The target is the bacterial CopG family transcriptional regulator, antitoxin EndoAI.

Target sequence: MSLPKITQENVHIFIPLKAAKVADRFAKSHGISKKEALLDFYNSKTYDVLEREYTKLWHEGVTYIYMELEMEEASKS

Starting minibinder: SDEELIAKVEELFRLEEELKASKSAELADEIFKFMESIPWRQAGKLAFRLSDSEDDDDKNMNSVLRIGFTTDLVMSILEKAAQ

Backbone model:
Amino acid sequence: MSLPKITQENVHIFIPLKAAKVADRFAKSHGISKKEALLDFYNSKTYDVLEREYTKLWHEGVTYIYMELEMEEASKS
Amino acid sequence: SDEELIAKVEELFRLEEELKASKSAELADEIFKFMESIPWRQAGKLAFRLSDSEDDDDKNMNSVLRIGFTTDLVMSILEKAAQ
């Protein structure tokens, strides 16, 4: 049995755990519910970049992705 | 539909329980292929609803985390089998 190749069509299977952990940290940092933080993350430009295989952001750790989300959020103000 | 996506996530959780017990590389491969069929942006948002908890933010997050743990379990088994 060989390891499956990771493509644009299946990269998303690696995202939910990172999304949950990023949202948890974001919720604590901003004093909002985990539900609100998760929805905010899924609707963010950071998530759009994350779900695209060619960016390789899905290889990065939770802290790196979290910092990208915080930079995006800060740019709105 | 939202109901179809919820049903797929519930089936994934049932398959995860089987995989925990068997640790079968063949089942892990089947679960991987099943996971490829799920539109995870939408399903991730809906998995939050599977906890059926209105006031427990941690329980609601547990459904999303469980999806991620399933991926880790599947990949761990496939990596071992591919050595």

All structures and binding outcomes here are computational predictions, and none comes from an assay.

## Round 1

When M75->Q is applied to the binder, binding is predicted to weaken, so the starting design remains the incumbent. In helix 4, M75 rests against target F14, whereas the variant has no reliable pose. A polar amide probably suits that aromatic ring less well than methionine.

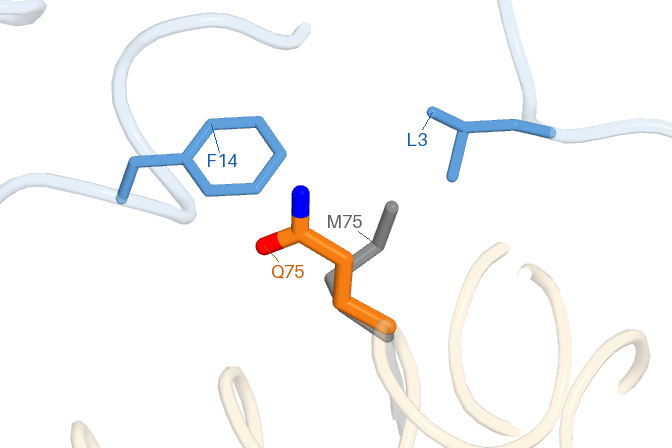
M75->Q near target L3 and F14, with the old side chain gray, the new one orange and target residues blue. Each close-up shows one of several predicted models, with close polar atoms joined by dashes; the description keeps to bonds found in a majority of the models.

## Round 2

Predicted consequence of F32->E: weakened binding. Binder F32, in helix 2, lies against target P4, N10 and I13. The variant cannot be placed confidently and is dropped. Burying a charge in this largely nonpolar patch is likely costly.

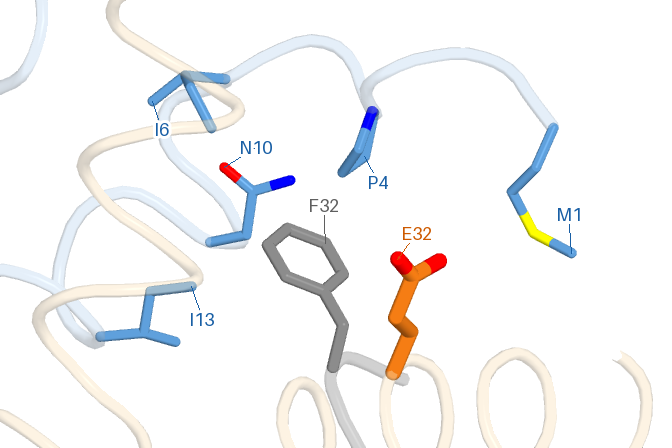
F32->E laid onto the earlier design's pose, near target P4, I6, N10 and I13.

## Round 3

The modelled affinity of the E36->N, F48->R variant comes out behind the incumbent, which stays. Binder E36 (helix 2) hydrogen-bonds to target N10, and binder F48 (helix 3) meets target K35 and L38. Arginine may be unwelcome near that lysine, but the new contacts are uncertain and either mutation could be responsible.

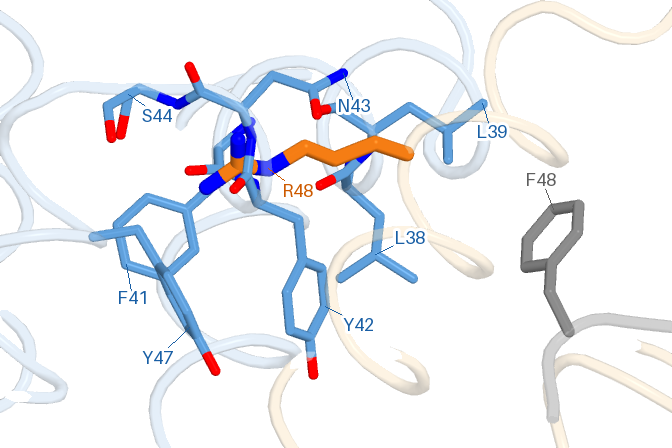
F48->R overlaid on the earlier pose, near target L38, L39 and Y42.

## Round 4

Introduced together into helix 4, V64->I and D72->E improve predicted binding, and both are carried forward. Binder V64 touches target A20 and L38, while the larger isoleucine touches P16 and A20. Binder D72 only grazes target L17, but the longer glutamate settles against it. Added reach may help at either position, although binder D57 loses its contact with target S33 and its hydrogen bond to the K34 backbone.

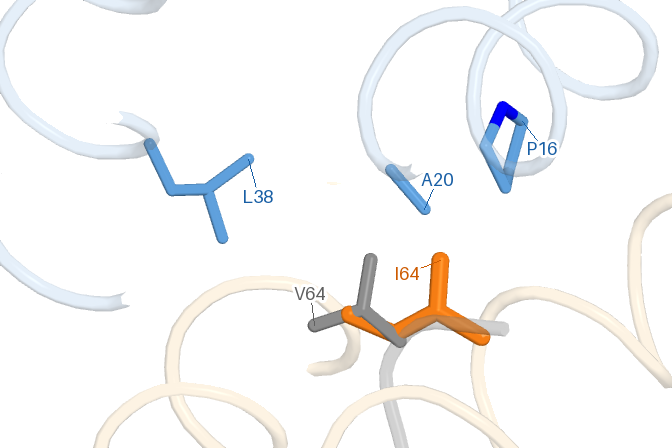
V64->I with target P16, A20 and L38.

## Round 5

Following E36->H and S51->Q, the complex shows greatly impaired predicted binding, and neither is kept. The pair replaces the glutamate bonded to target N10 and a loop serine that just brushes target K35. With no dependable pose for the variant, the size of the drop is unexplained.

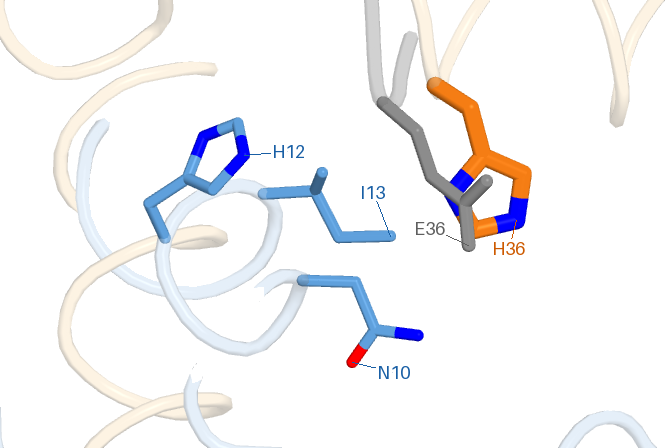
E36->H laid onto the earlier pose, with target N10, H12 and I13.

## Round 6

Relative to the incumbent, F32->M with L65->H is expected to bind far worse, and is set aside. Binder F32 contacts target P4, I6, N10 and I13, while binder L65 (helix 4) covers target A20 and K21. Losing the ring or making the leucine site polar could each loosen packing, though the variant's placement is unresolved.

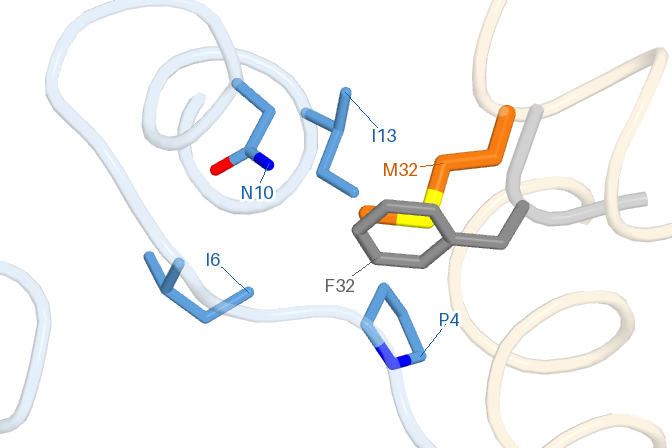
F32->M among target P4, I6, N10 and I13.

## Round 7

When E36->L and F69->Y are applied, computed binding weakens, and the incumbent holds. Leucine cannot make glutamate's side-chain hydrogen bond to target N10, and tyrosine adds a hydroxyl to the helix 4 ring that meets target L17. No trustworthy pose emerges, and this round cannot separate the two effects.

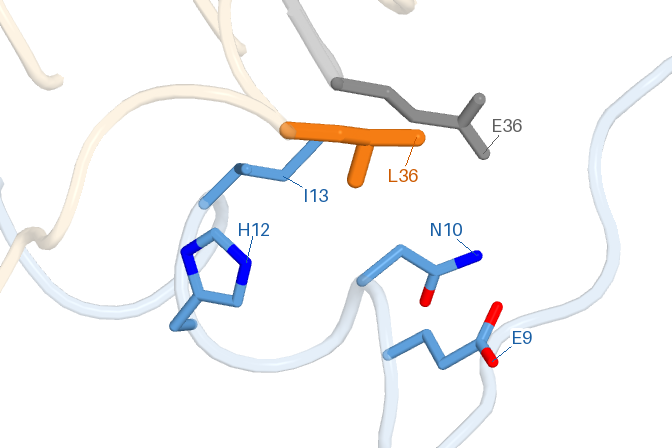
E36->L beside target E9, N10, H12 and I13.

## Round 8

Expected consequence of F32->W: weakened binding, so phenylalanine stays. The variant has no convincing pose. Tryptophan is still aromatic, which suggests that the patch formed by target P4, I6, N10 and I13 also selects for size and shape.

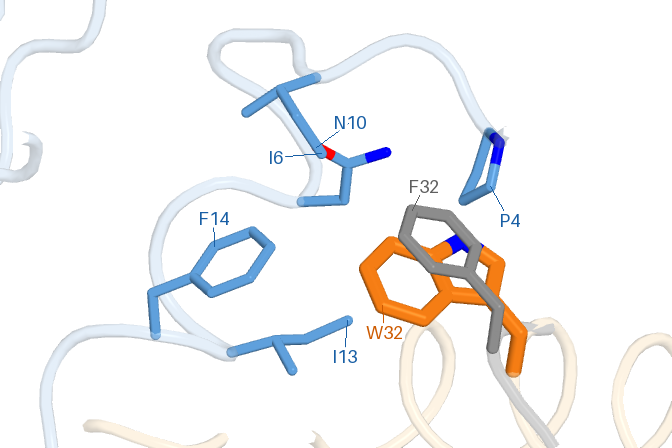
F32->W with target P4, I6, N10, I13 and F14.

## Round 9

The predicted affinity of the I67->F, A82->K variant comes out far behind, leaving the incumbent in place. In helix 4, binder I67 sits on target P16, while binder A82 scarcely reaches target M1 and L3. A ring might crowd the proline, or lysine might suit its nonpolar neighbours poorly; without a credible pose, both remain conjecture.

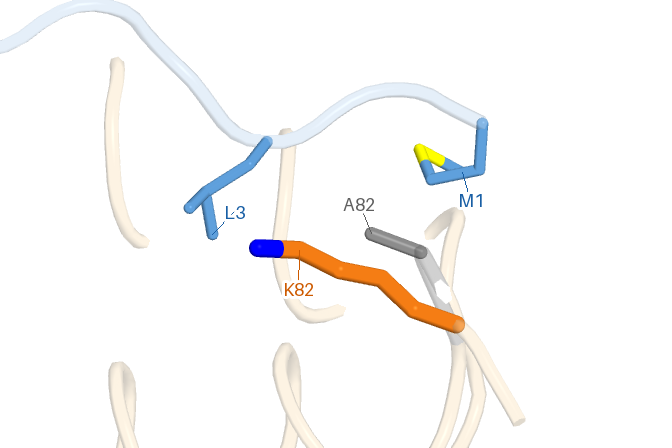
A82->K overlaid on the earlier pose, near target M1 and L3.

## Round 10

Introduced into helix 4, N60->V improves predicted binding and joins the incumbent. Neither residue keeps a steady hold on the target, so contacts do not explain the gain. Valine may favor the binder's own local packing.

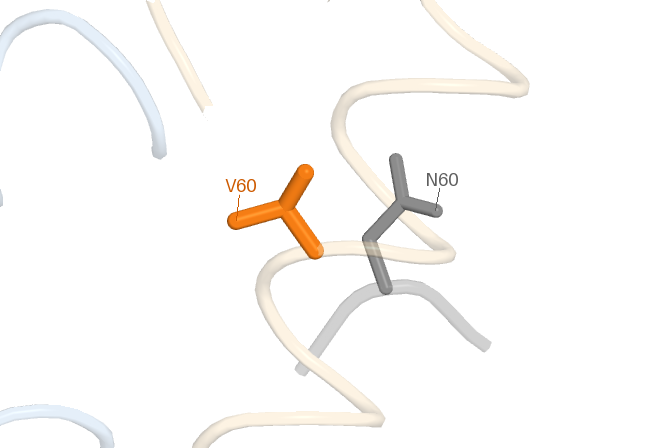
N60->V, with no target residue close enough to be drawn.

## Round 11

Following K45->V and T71->M, the modelled complex shows impaired binding, and both are dropped. In helix 3, valine keeps lysine's contact with target Y42 but loses L39 and the hydrogen bond to N43. In helix 4, methionine still touches target I13 and F14 but lacks threonine's bond to the I13 backbone. Binder R41 also loses its salt bridge to target D48. Any of these polar losses could contribute.

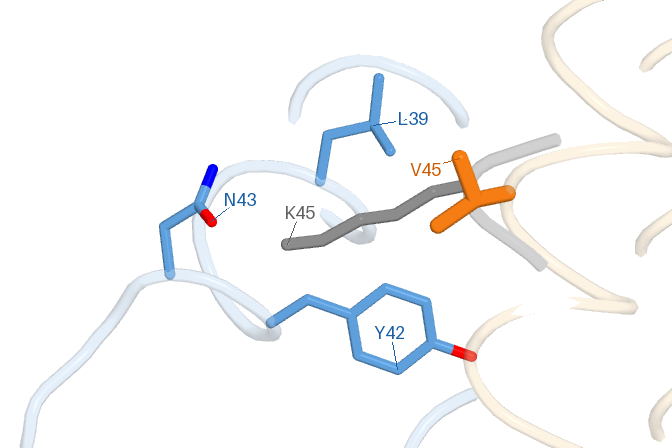
K45->V with target L39, Y42 and N43.

## Round 12

Relative to the incumbent, I64->V is predicted to bind worse, so isoleucine stays. Here isoleucine touches target P16, while valine touches both P16 and A20. Elsewhere, binder D57 regains contacts as binder R41 and F48 lose some, leaving no clear structural explanation. The reversal does suggest that I64 contributes to the gain in round 4.

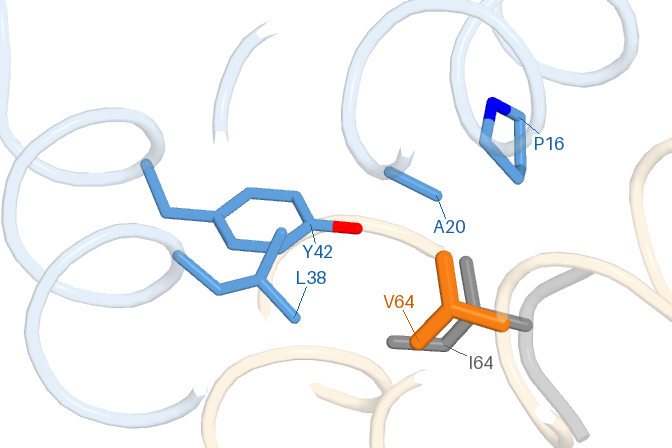
I64->V near target P16, A20, L38 and Y42.

## Round 13

When G68->M is applied, binding is expected to weaken sharply, and glycine is retained. This helix 4 position lightly touches target P16 and L17. The variant finds no reliable placement, plausibly because the helix passes too close to the target to admit a long side chain.

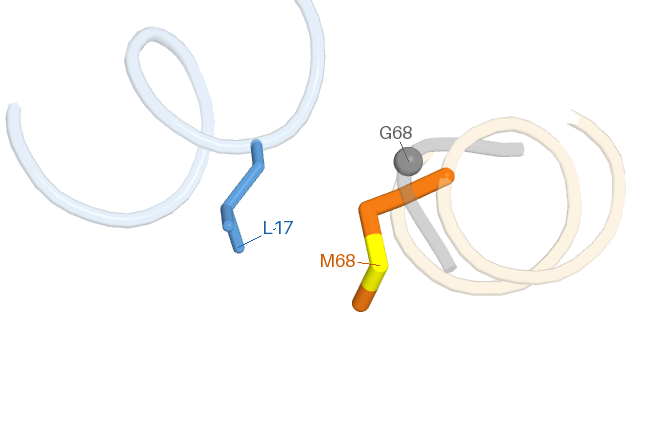
G68->M beside target L17.

## Round 14

Computed consequence of M35->I with R41->W: greatly weakened binding, so the incumbent stands. Binder M35 (helix 2) leans on target I13. Binder R41 (helix 3) lies along target Y42 and Y47, hydrogen-bonds to the Y42 backbone and forms salt bridges with D48 and E51. The variant's pose is uncertain, but tryptophan cannot supply that charge pairing, which may explain part of the loss.

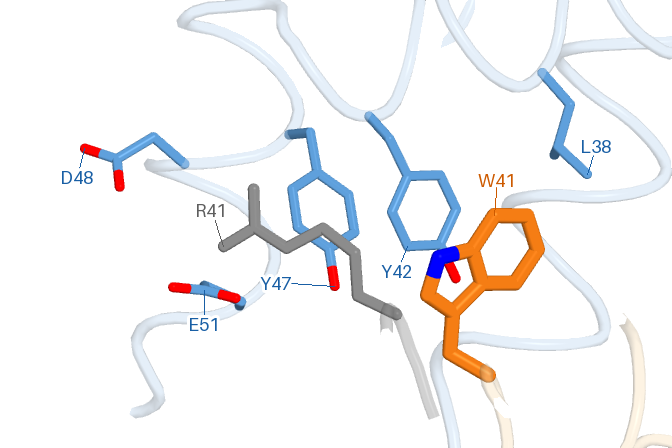
R41->W with target Y42, Y47, D48 and E51.

## Round 15

The predicted affinity of the T71->A variant comes out behind, and threonine stays. Alanine loses the hydrogen bond to the target I13 backbone and the packing on F14, and only skims I13. Since methionine also lacks that bond in round 11, threonine's hydroxyl probably matters.

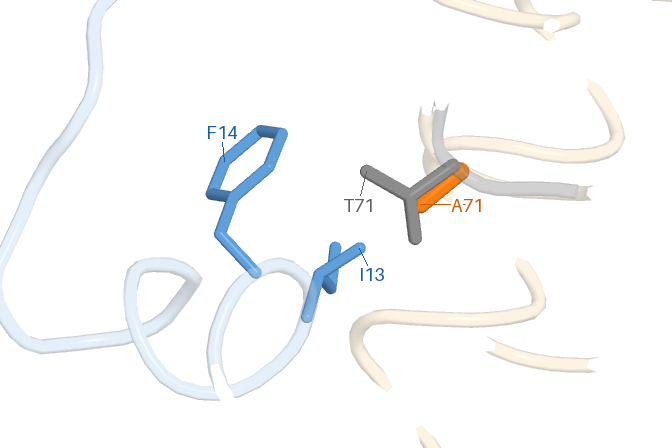
T71->A beside target I13 and F14.

## Round 16

Introduced alone, M35->I impairs predicted binding and is not kept. Isoleucine still meets target I13, but binder F32 loses target I6 and N10, and binder W40 loses target H12. Branching near the backbone may disturb these neighbours. The drop is smaller than in round 14, implying that R41->W carries its own cost there.

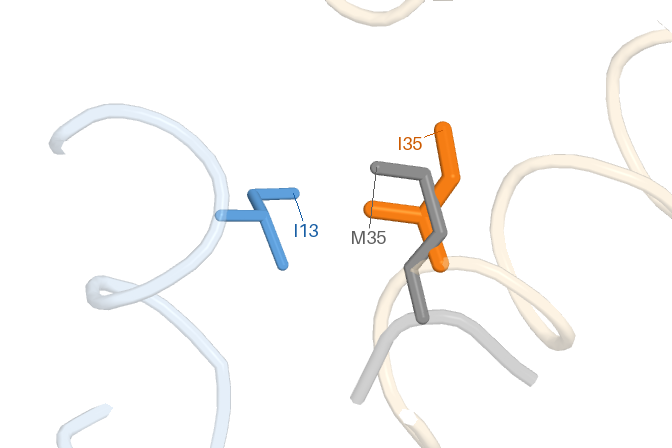
M35->I next to target I13.

## Round 17

Following E36->M and W40->S, the complex shows roughly unchanged predicted binding, and the incumbent remains. Methionine keeps contact with target N10 but gives up the hydrogen bond. In helix 3, serine touches target H12 and P16, as tryptophan does, and adds hydrogen bonds with H12. The effects may offset each other, or both may be small.

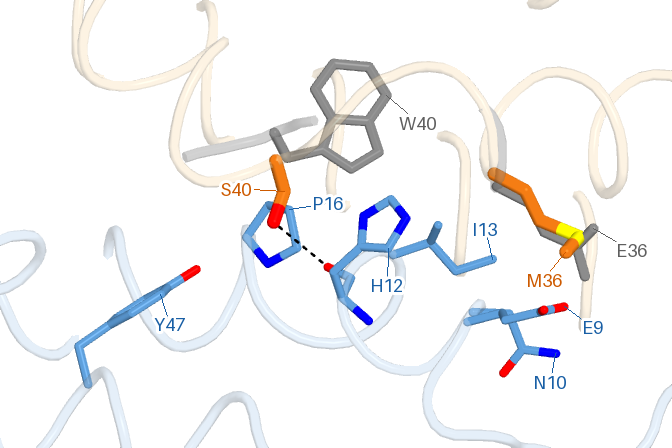
W40->S and E36->M with target N10, H12, I13 and P16.

## Round 18

Relative to the incumbent, W40->I is predicted to bind far better, and it is adopted. Isoleucine retains target H12 and P16 and also reaches I13. Binder F32 exchanges target I6 for F14, and the backbone of binder E36 loses a hydrogen bond to target H12. A compact nonpolar side chain seems to fit this surface better than the broad indole.

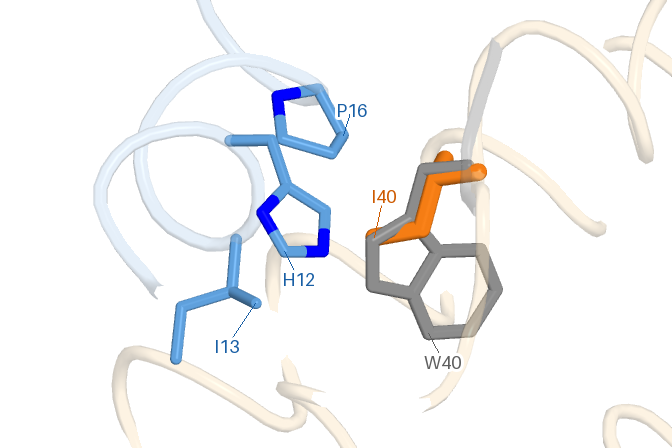
W40->I among target H12, I13 and P16.

## Round 19

When F48->I and F69->Y are applied, binding is predicted to strengthen, and both enter the incumbent. Binder I48 keeps target L38 and L39, gains Y42 and releases K35. That lysine now hydrogen-bonds to binder S51 and the backbone of binder S53. Binder Y69 meets target L17 as phenylalanine does. The rearrangement points toward position 48, but neither mutation is tested alone.

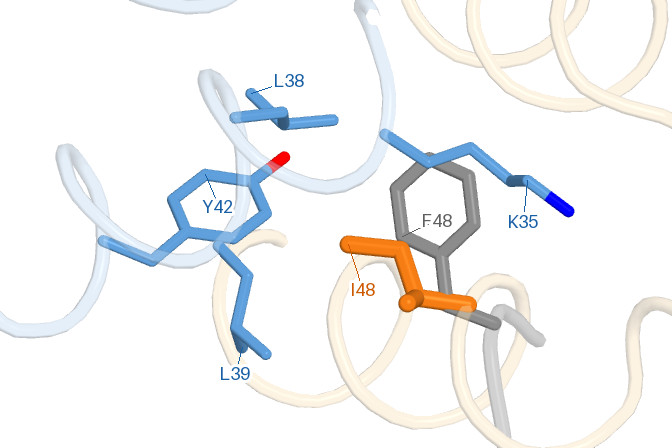
F48->I with target K35, L38, L39 and Y42.

## What the target wants

The best design overall is the round 19 variant, carrying W40->I, F48->I, N60->V, V64->I, F69->Y and D72->E. It is predicted to bind far better than the start, with a confidently modelled interface.

Final sequence: SDEELIAKVEELFRLEEELKASKSAELADEIFKFMESIPIRQAGKLAIRLSDSEDDDDKVMNSILRIGYTTELVMSILEKAAQ

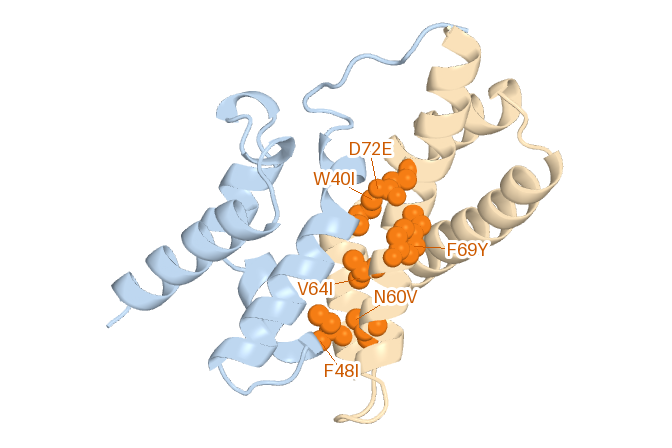
The whole final complex, with the target pale blue, the binder pale orange and side chains that differ from the start as orange spheres.

The predictions favor closely fitted nonpolar side chains over target I13, F14 and P16. On the binder, that means phenylalanine at 32, methionine at 35 and 75, and isoleucine at 40 and 64. Valine is preferred to asparagine at 60 and touches target K35 in the final model. Binder I48, facing target L38, L39 and Y42, and binder Y69 and E72, facing target L17, are supported only as parts of paired mutations.

Around this packing, the models favor keeping specific polar contacts: binder T71 to the target I13 backbone, and binder R41 to target D48 and E51. The case for binder K45 and E36 is less certain, since neither is changed alone and E36 is replaced in one pair at no evident cost.

The predictions argue against a long side chain at binder position 68, glutamate or tryptophan at 32, glutamine at 75 and isoleucine at 35. Shape appears to matter more than bulk: isoleucine is favored over the smaller valine at 64 and over the much larger tryptophan at 40.